A minibinder against the ChsH2 C-terminal OB-fold domain-containing protein

The binder covers a patch of beta strands, with exposed valine and leucine side chains, rimmed by aromatic and charged loops and the target's N-terminal segment. This surface belongs to the ChsH2 C-terminal OB-fold domain-containing protein of a Gammaproteobacteria bacterium.

Target sequence: MYDKPLPVIDSDSRPYWDACKEGKLLIQYSKIADKYFFYPRPFVPGTGERDVEWVEASGEGTIYSYTVAERAGPAFQGDTPFIVAVIELKEGPRMLSNIRTDKPYDVKIGDKVKVYFDRVSDEVTLPKFDLV

Starting design, a helical minibinder of 70 residues: MSEEDKEEMIKLFMEEFGMSEEQARRLLKMIRELIREQGPPAIEPIMAVLRPSKNPEARERMKELLKKLQ

This is the structural model for those sequences.
């Protein structure tokens, strides 16, 4: 059983989480700004307009920045080391996620990654990234 | 976010995620830059990436501090 906190799904993020359950990474797009954006919201960042469209992202990206957690305590045994990374999606937006790799100390900024989906409960599937 | 709040978040990152101070400061910088570039935080997607410990008070305090990063 997953013993870590699960996200609270709200109306602004419901489509994003539903798509994750189907293996799709959704981001948002503004036609007026001609720009993709991420973290689900009802208004376009910067402009405040309501021309928000859901679009499927490719799921491809690169590591923009990262840090590694190396805790070996009982609560994290089997989870460490783990990588927290900012991924720059092919479409432009950045998102925080985890990287799955057999070689956590060989990860570098600029490495190519591809989304995979980790079902952690009946209601929540998390988008995470594999090294390509 | 005050300097006191930043130091508290760094301490929480170190305690809850087993990070060194350098790693925790890097995580804070990563999150702040992300919010600055893309708008107000989406707390729950961030919390889903972070693997907090079993301490529910620390998790709630972390959410409060993340809301202040705007």
């Amino acid at each position: 059983m997953y013993d870590k906190p699960l996200p609270v799904i709200d109306s602004d993020s419901r489509p994003y989480w539903d798509a994750c359950k189907e293996g799709k990474l959704l981001i948002q797009y503004s036609k007026i700004a001609d720009k993709y954006f991420f973290y689900p919201r009802p208004f376009v960042p910067g402009t405040g307009e309501r021309d928000v469209e859901w679009v499927e992202a490719s799921g491809e990206g690169t590591i923009y920045s990262y840090t590694v957690a190396e805790r070996a305590g009982p609560a994290f045994q089997g989870d460490t080391p783990f990588i927290v990374a900012v991924i720059e999606l092919k479409e432009g937006p950045r998102m925080l996620s985890n990287i799955r790799t057999d070689k956590p100390y060989d990860v570098k900024i600029g490495d190519k990654v591809k989304v995979y989906f980790d079902r952690v409960s009946d209601e929540v599937t998390l988008p995470k990234f594999d090294l390509v | 976010m005050s300097e006191e709040d930043k130091e508290e978040m760094i301490k929480l990152f170190m305690e809850e995620f087993g990070m060194s101070e350098e790693q925790a400061r890097r995580l804070l910088k990563m999150i702040r830059e992300l919010i600055r570039e893309q708008g107000p935080p989406a707390i729950e997607p961030i919390m889903a990436v972070l693997r907090p410990s079993k301490n529910p008070e620390a998790r709630e305090r972390m959410k409060e501090l993340l809301k202040k990063l705007q």

All structures and binding outcomes here are computed, not measured. Mutations are always in the binder, and each variant is compared with the parent sequence, the best design so far, which only an improvement replaces.

If Glu16→Leu/Gln23→Gly is made, predicted binding is comparable to the parent's. Position 16, in helix 1, only grazes target Arg71 either way. Position 23, in helix 2, hydrogen-bonds to target Thr67 through its backbone, which glycine can do too.

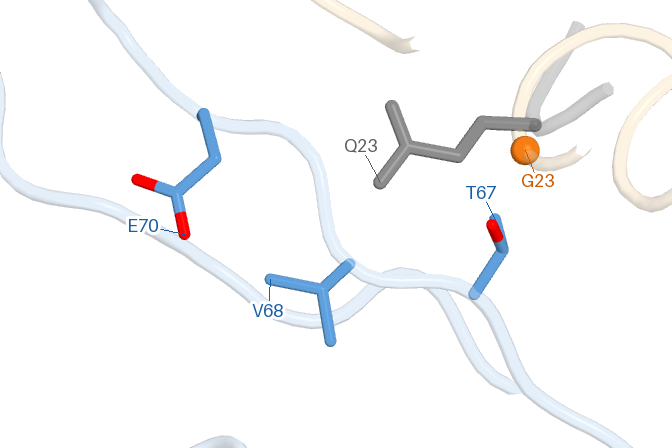
Gln23→Gly, with the old side chain gray, the new residue orange, and target Thr67, Val68 and Glu70 blue. Here and below, any dashes link polar atoms that lie close in one sampled model; the description keeps to bonds found in a majority of the models.

If Glu16→Gln/Ala42→Ile is introduced, binding is expected to stay about the same. Gln16 remains at the edge of the target's Arg71 loop, and Ile42, in helix 3, only brushes target Ser13 and Tyr39.

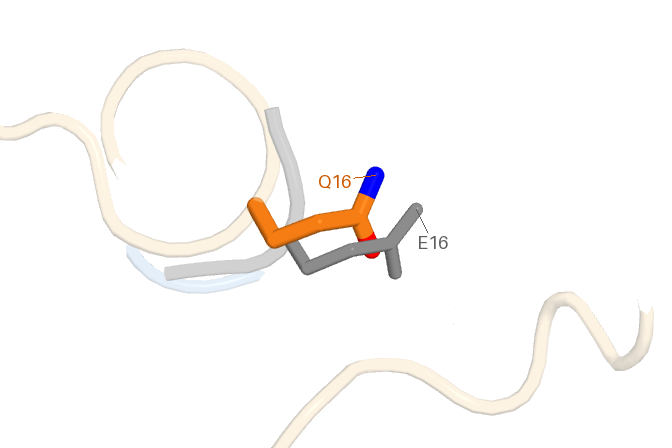
Glu16→Gln, with no target residue close enough to draw.

The Arg26→Lys/Arg59→Tyr variant is predicted to bind more strongly and becomes the parent sequence. In helix 2, Arg26 lay against target Thr67, whereas Lys26 hydrogen-bonds to the backbone of target Tyr66. In helix 4, Tyr59 keeps the contact with target Pro5. An amine suits a backbone carbonyl and an aromatic ring suits proline, so either may help, although binder Arg51 loses its salt bridge to target Asp79.

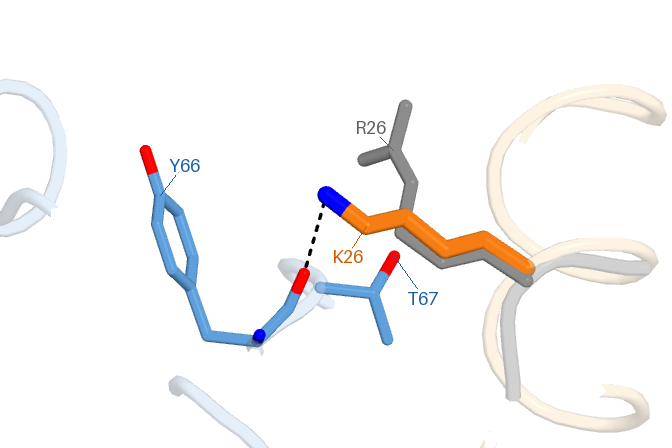
Arg26→Lys beside target Tyr66 and Thr67.

With Glu16→Asp/Leu50→Asn, modelled binding matches the parent's. Asp16 has no stable contact. In the loop after helix 3, Leu50 hardly reached target Leu96, while Asn50 meets target Lys128 and bonds through its backbone to Asn98. Binder Phe17 loses its backbone hydrogen bonds to target Glu70 and Arg71, perhaps cancelling the gain.

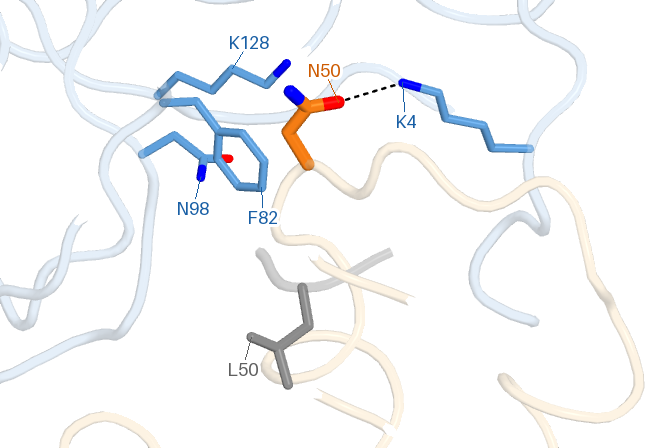
Leu50→Asn, with the old binder laid onto the new pose, near target Lys4, Phe82, Asn98 and Lys128.

If Phe17→Asp/Leu34→Val is made, binding is expected to be comparable. Asp17 gives up the ring's packing on target Phe82 but retains a backbone bond to Arg71. In helix 2, the shorter Val34 keeps target Val86 and no longer reaches Arg94 or Leu96. New contacts from binder Gln23 to target Val68 and Glu70 may compensate.

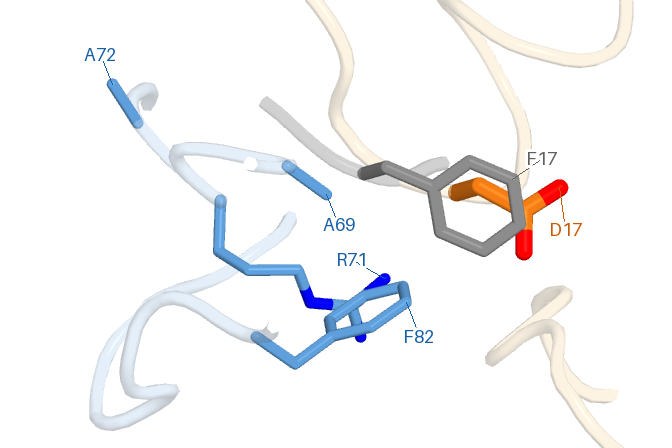
Phe17→Asp near target Ala69, Arg71, Ala72 and Phe82.

Introducing Glu44→Gly/Arg51→Glu leaves predicted binding about the same. In helix 3, Gly44 loses the packing and hydrogen bond to target Val8. Loop residue 51 exchanges a like-charge approach to target Lys128 for a salt bridge with target Arg71, so the effects may balance.

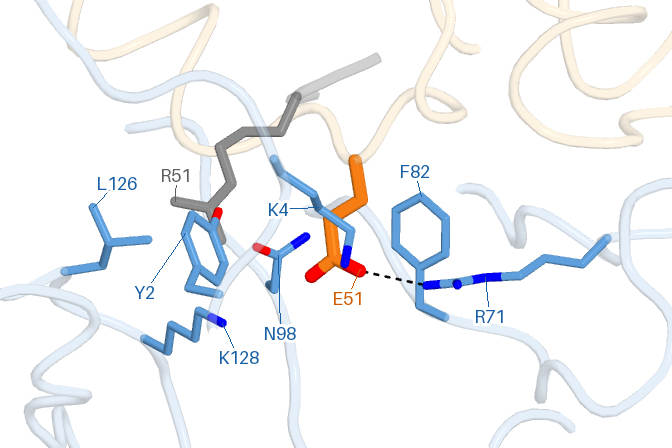
Arg51→Glu among target residues including Lys4, Arg71, Phe82 and Lys128.

The Met30→Trp/Lys54→Glu variant is predicted to bind less strongly than the parent. Met30, in helix 2, lies across target Ser65 to Thr67 and Val84 to Val86. Tryptophan adds a hydrogen bond to Ser65 but loses Val84 and Ala85, and binder Lys26 and Leu27 lose strand contacts too, suggesting that the rigid ring displaces the helix. Loop residue 54 also trades a salt bridge with target Asp3 for contacts around target Ala75, so either mutation could be responsible.

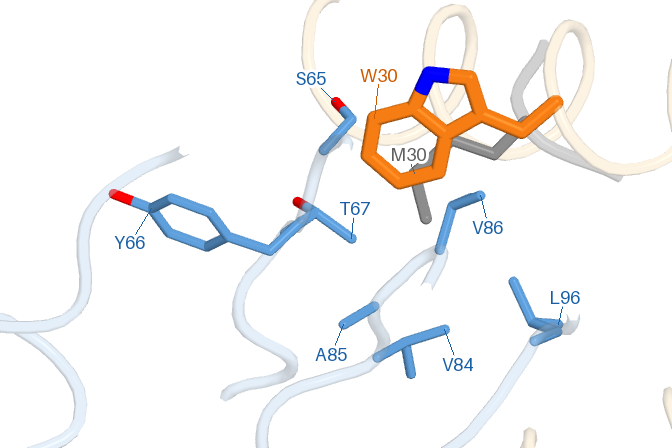
Met30→Trp with target Ser65 to Thr67, Val84 to Val86, and Leu96.

With Glu16→Gln/Glu22→Lys, computed binding is stronger, and both mutations are carried forward. Gln16 skims target Phe76 instead of Arg71, and position 22, in helix 2, has no lasting contact before or after. The contacts do not explain this gain.

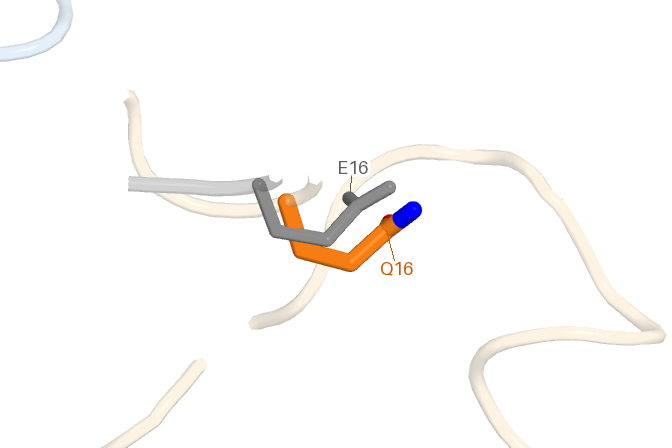
Glu16→Gln, with no target residue near enough to be shown.

If Met30→Phe/Glu37→Gln is made, predicted binding is far poorer. Phe30 loses target Thr67, Val84 and Ala85, and binder Gln23, Lys26 and Leu27 all lose contacts with Thr67. Further along helix 2, Gln37 reduces a salt bridge with target Arg94 to a hydrogen bond. A ring again seems to fit worse than flexible methionine, though the lost charge may contribute.

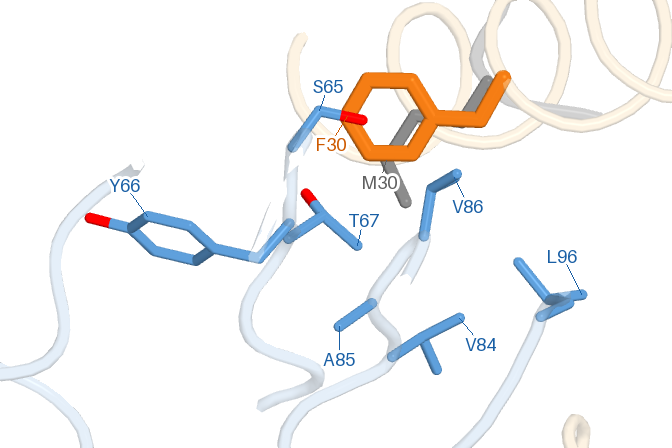
Met30→Phe with target Ser65 to Thr67, Val84 to Val86, and Leu96.

If Ile31→Met/Lys54→Tyr is introduced, binding is expected to weaken. Ile31, in helix 2, rests on target Leu96, which methionine scarcely touches. Residue 54 shifts from target Asp3 to Lys4 and Pro5. Looser hydrophobic packing is a plausible cause, but it cannot be separated from the loop change.

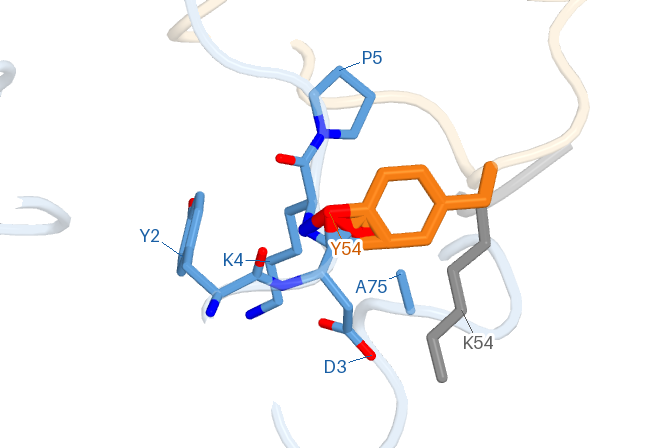
Lys54→Tyr near target Tyr2 to Pro5 and Ala75.

The Gln23→Asn/Arg51→Asn variant is modelled to bind as strongly as the parent. The shorter amide at 23 preserves the hydrogen bonds to target Thr67, Val68 and Glu70. Residue 51 moves from target Lys4 to bond with the Pro5 backbone and sheds its charge near target Arg71 and Lys128, with no net benefit.

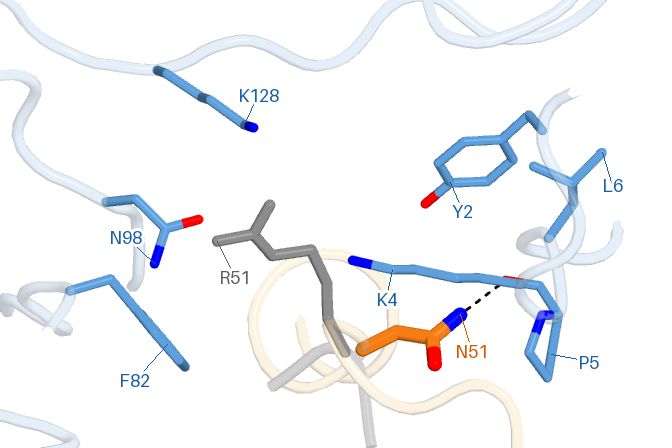
Arg51→Asn among target residues including Lys4, Pro5 and Lys128.

With Phe17→Glu/Gln23→Glu, predicted binding again equals the parent's. Glu23 loses the amide's hydrogen bonds and puts a negative charge near target Glu70. Yet positions 17 and 23 keep their backbone bonds to target Arg71 and Thr67 respectively, which may be why both accept varied side chains.

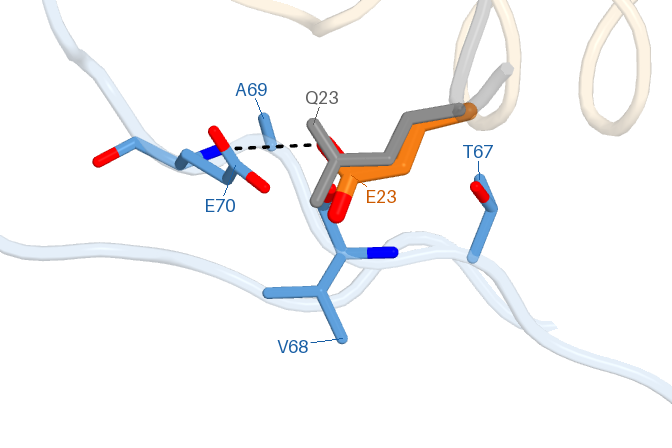
Gln23→Glu beside target Thr67, Val68, Ala69 and Glu70.

If Pro41→Ser/Ala42→Ile is made, binding is expected to be better, and this becomes the parent sequence. Near the start of helix 3, Pro41 only grazed target Tyr39, whereas Ser41 lies against target Arg41. Residue 42 moves from target Tyr39 to Phe38, which binder Pro45 now also meets. The helix may sit better on this aromatic loop. Ile42 brought no gain earlier alongside Gln16, so the serine, the pairing or the newer background may matter.

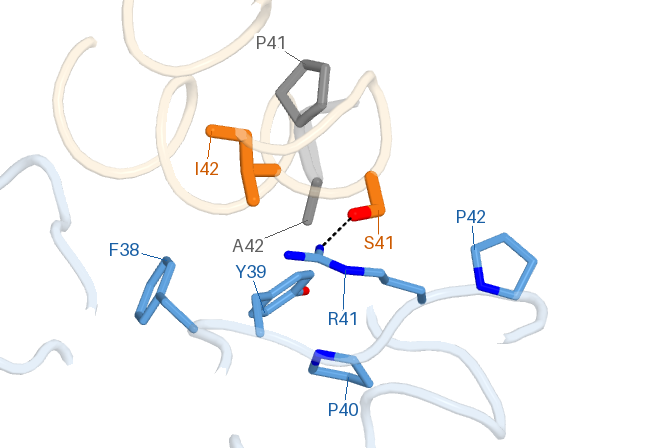
Pro41→Ser/Ala42→Ile beside target Phe38 to Pro42.

Introducing Lys26→His/Arg51→Lys weakens predicted binding. His26 keeps the bond to the backbone of target Tyr66 but loses lysine's packing along Tyr66 and Thr67. Lys51 loses arginine's hydrogen bonds to the backbone of target Lys4 and Pro5, and approaches the like charge of target Lys128. Position 51 tolerated changes in earlier parents, but it is more engaged in this one, so either loss could count.

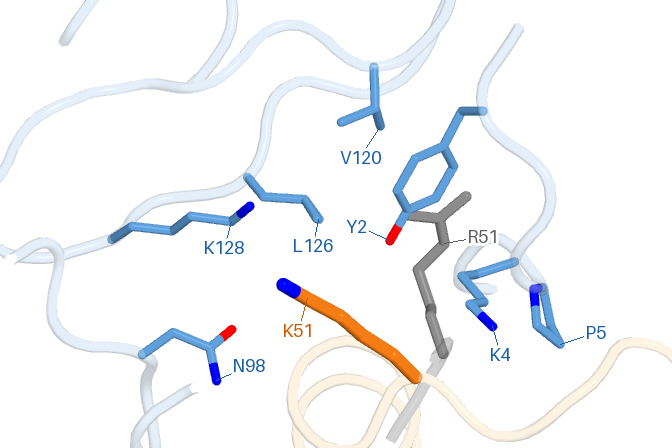
Arg51→Lys among target residues including Lys4, Pro5, Val120 and Lys128.

The Leu34→Trp/Pro45→Glu variant is predicted to bind far less strongly. Trp34 keeps leucine's partners and adds target Met95, while Glu45, in helix 3, stays on target Phe38 and Tyr39 and bonds to the Leu96 backbone. However, binder Met30 loses target Val86 and binder Ile31 loses target Leu96. The indole may crowd its neighbours, and a carboxylate may be costly to bury in so nonpolar a spot.

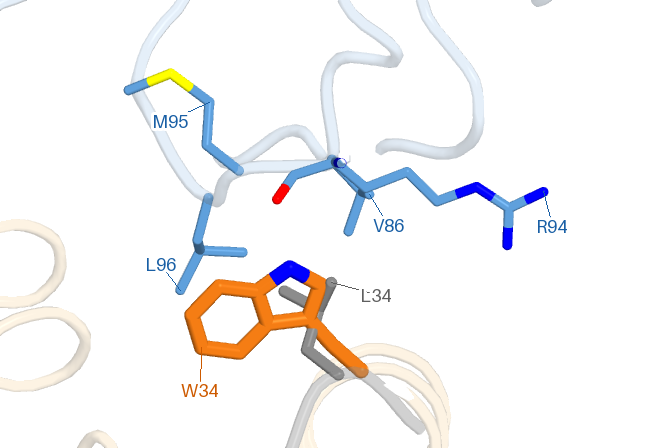
Leu34→Trp with target Val86, Arg94, Met95 and Leu96.

With Gly18→Gln/Glu44→Val, computed binding is weaker than the parent's. In the loop after helix 1, Gln18 replaces glycine's backbone-to-backbone bond to target Arg71 with simple packing. Val44 keeps target Pro7 and gains Tyr39 but loses Val8. Since losing Val8 was tolerated in the Gly44 variant, suspicion leans toward position 18, where the turn may need glycine's flexibility.

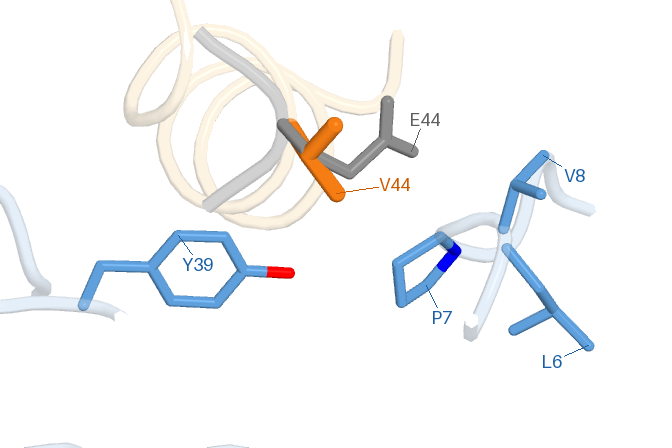
Glu44→Val near target Leu6, Pro7, Val8 and Tyr39.

The best design carries Glu16→Gln/Glu22→Lys/Arg26→Lys/Pro41→Ser/Ala42→Ile/Arg59→Tyr. It is predicted to bind far better than the starting design, with a confidently modelled interface.

Final sequence: MSEEDKEEMIKLFMEQFGMSEKQARKLLKMIRELIREQGPSIIEPIMAVLRPSKNPEAYERMKELLKKLQ

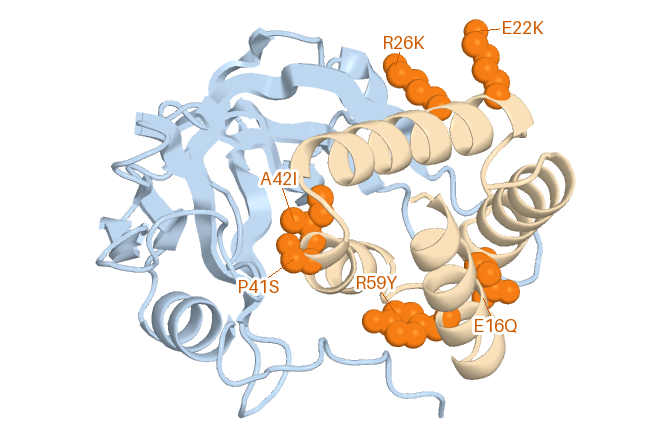
The whole final complex, target pale blue and binder pale orange, with side chains that differ from the start as orange spheres.

The predictions favor a helix laid across the target's strands with medium-sized aliphatic side chains: binder Leu27, Met30, Ile31 and Leu34 covering target Thr67, Val84, Val86 and Leu96. Polar anchors flank them, with binder Lys26 reaching the backbone of target Tyr66 and binder Glu37 pairing with target Arg94. Helix 3 extends the nonpolar contact, placing Ile42 and Pro45 on the target's Phe38 and Tyr39 loop, with Ser41 alongside, and Ile46 and Val49 on target Leu96. At the rim, the favored design has Gly18 bonding to the backbone of target Arg71, and binder Arg51 and Tyr59 holding the target's N-terminal segment.

Binder positions 16, 17 and 23 appear permissive, probably because their contacts are marginal or run through the backbone. The predictions argue most against aromatic rings at 30, especially with a neutralized 37, and against tryptophan at 34 combined with an acid at 45. Because the mutations came in pairs, these assignments remain inferences, but every variant with weaker predicted binding loses some packing on target Thr67, which suggests preserving the fit along that strand before adding contacts elsewhere.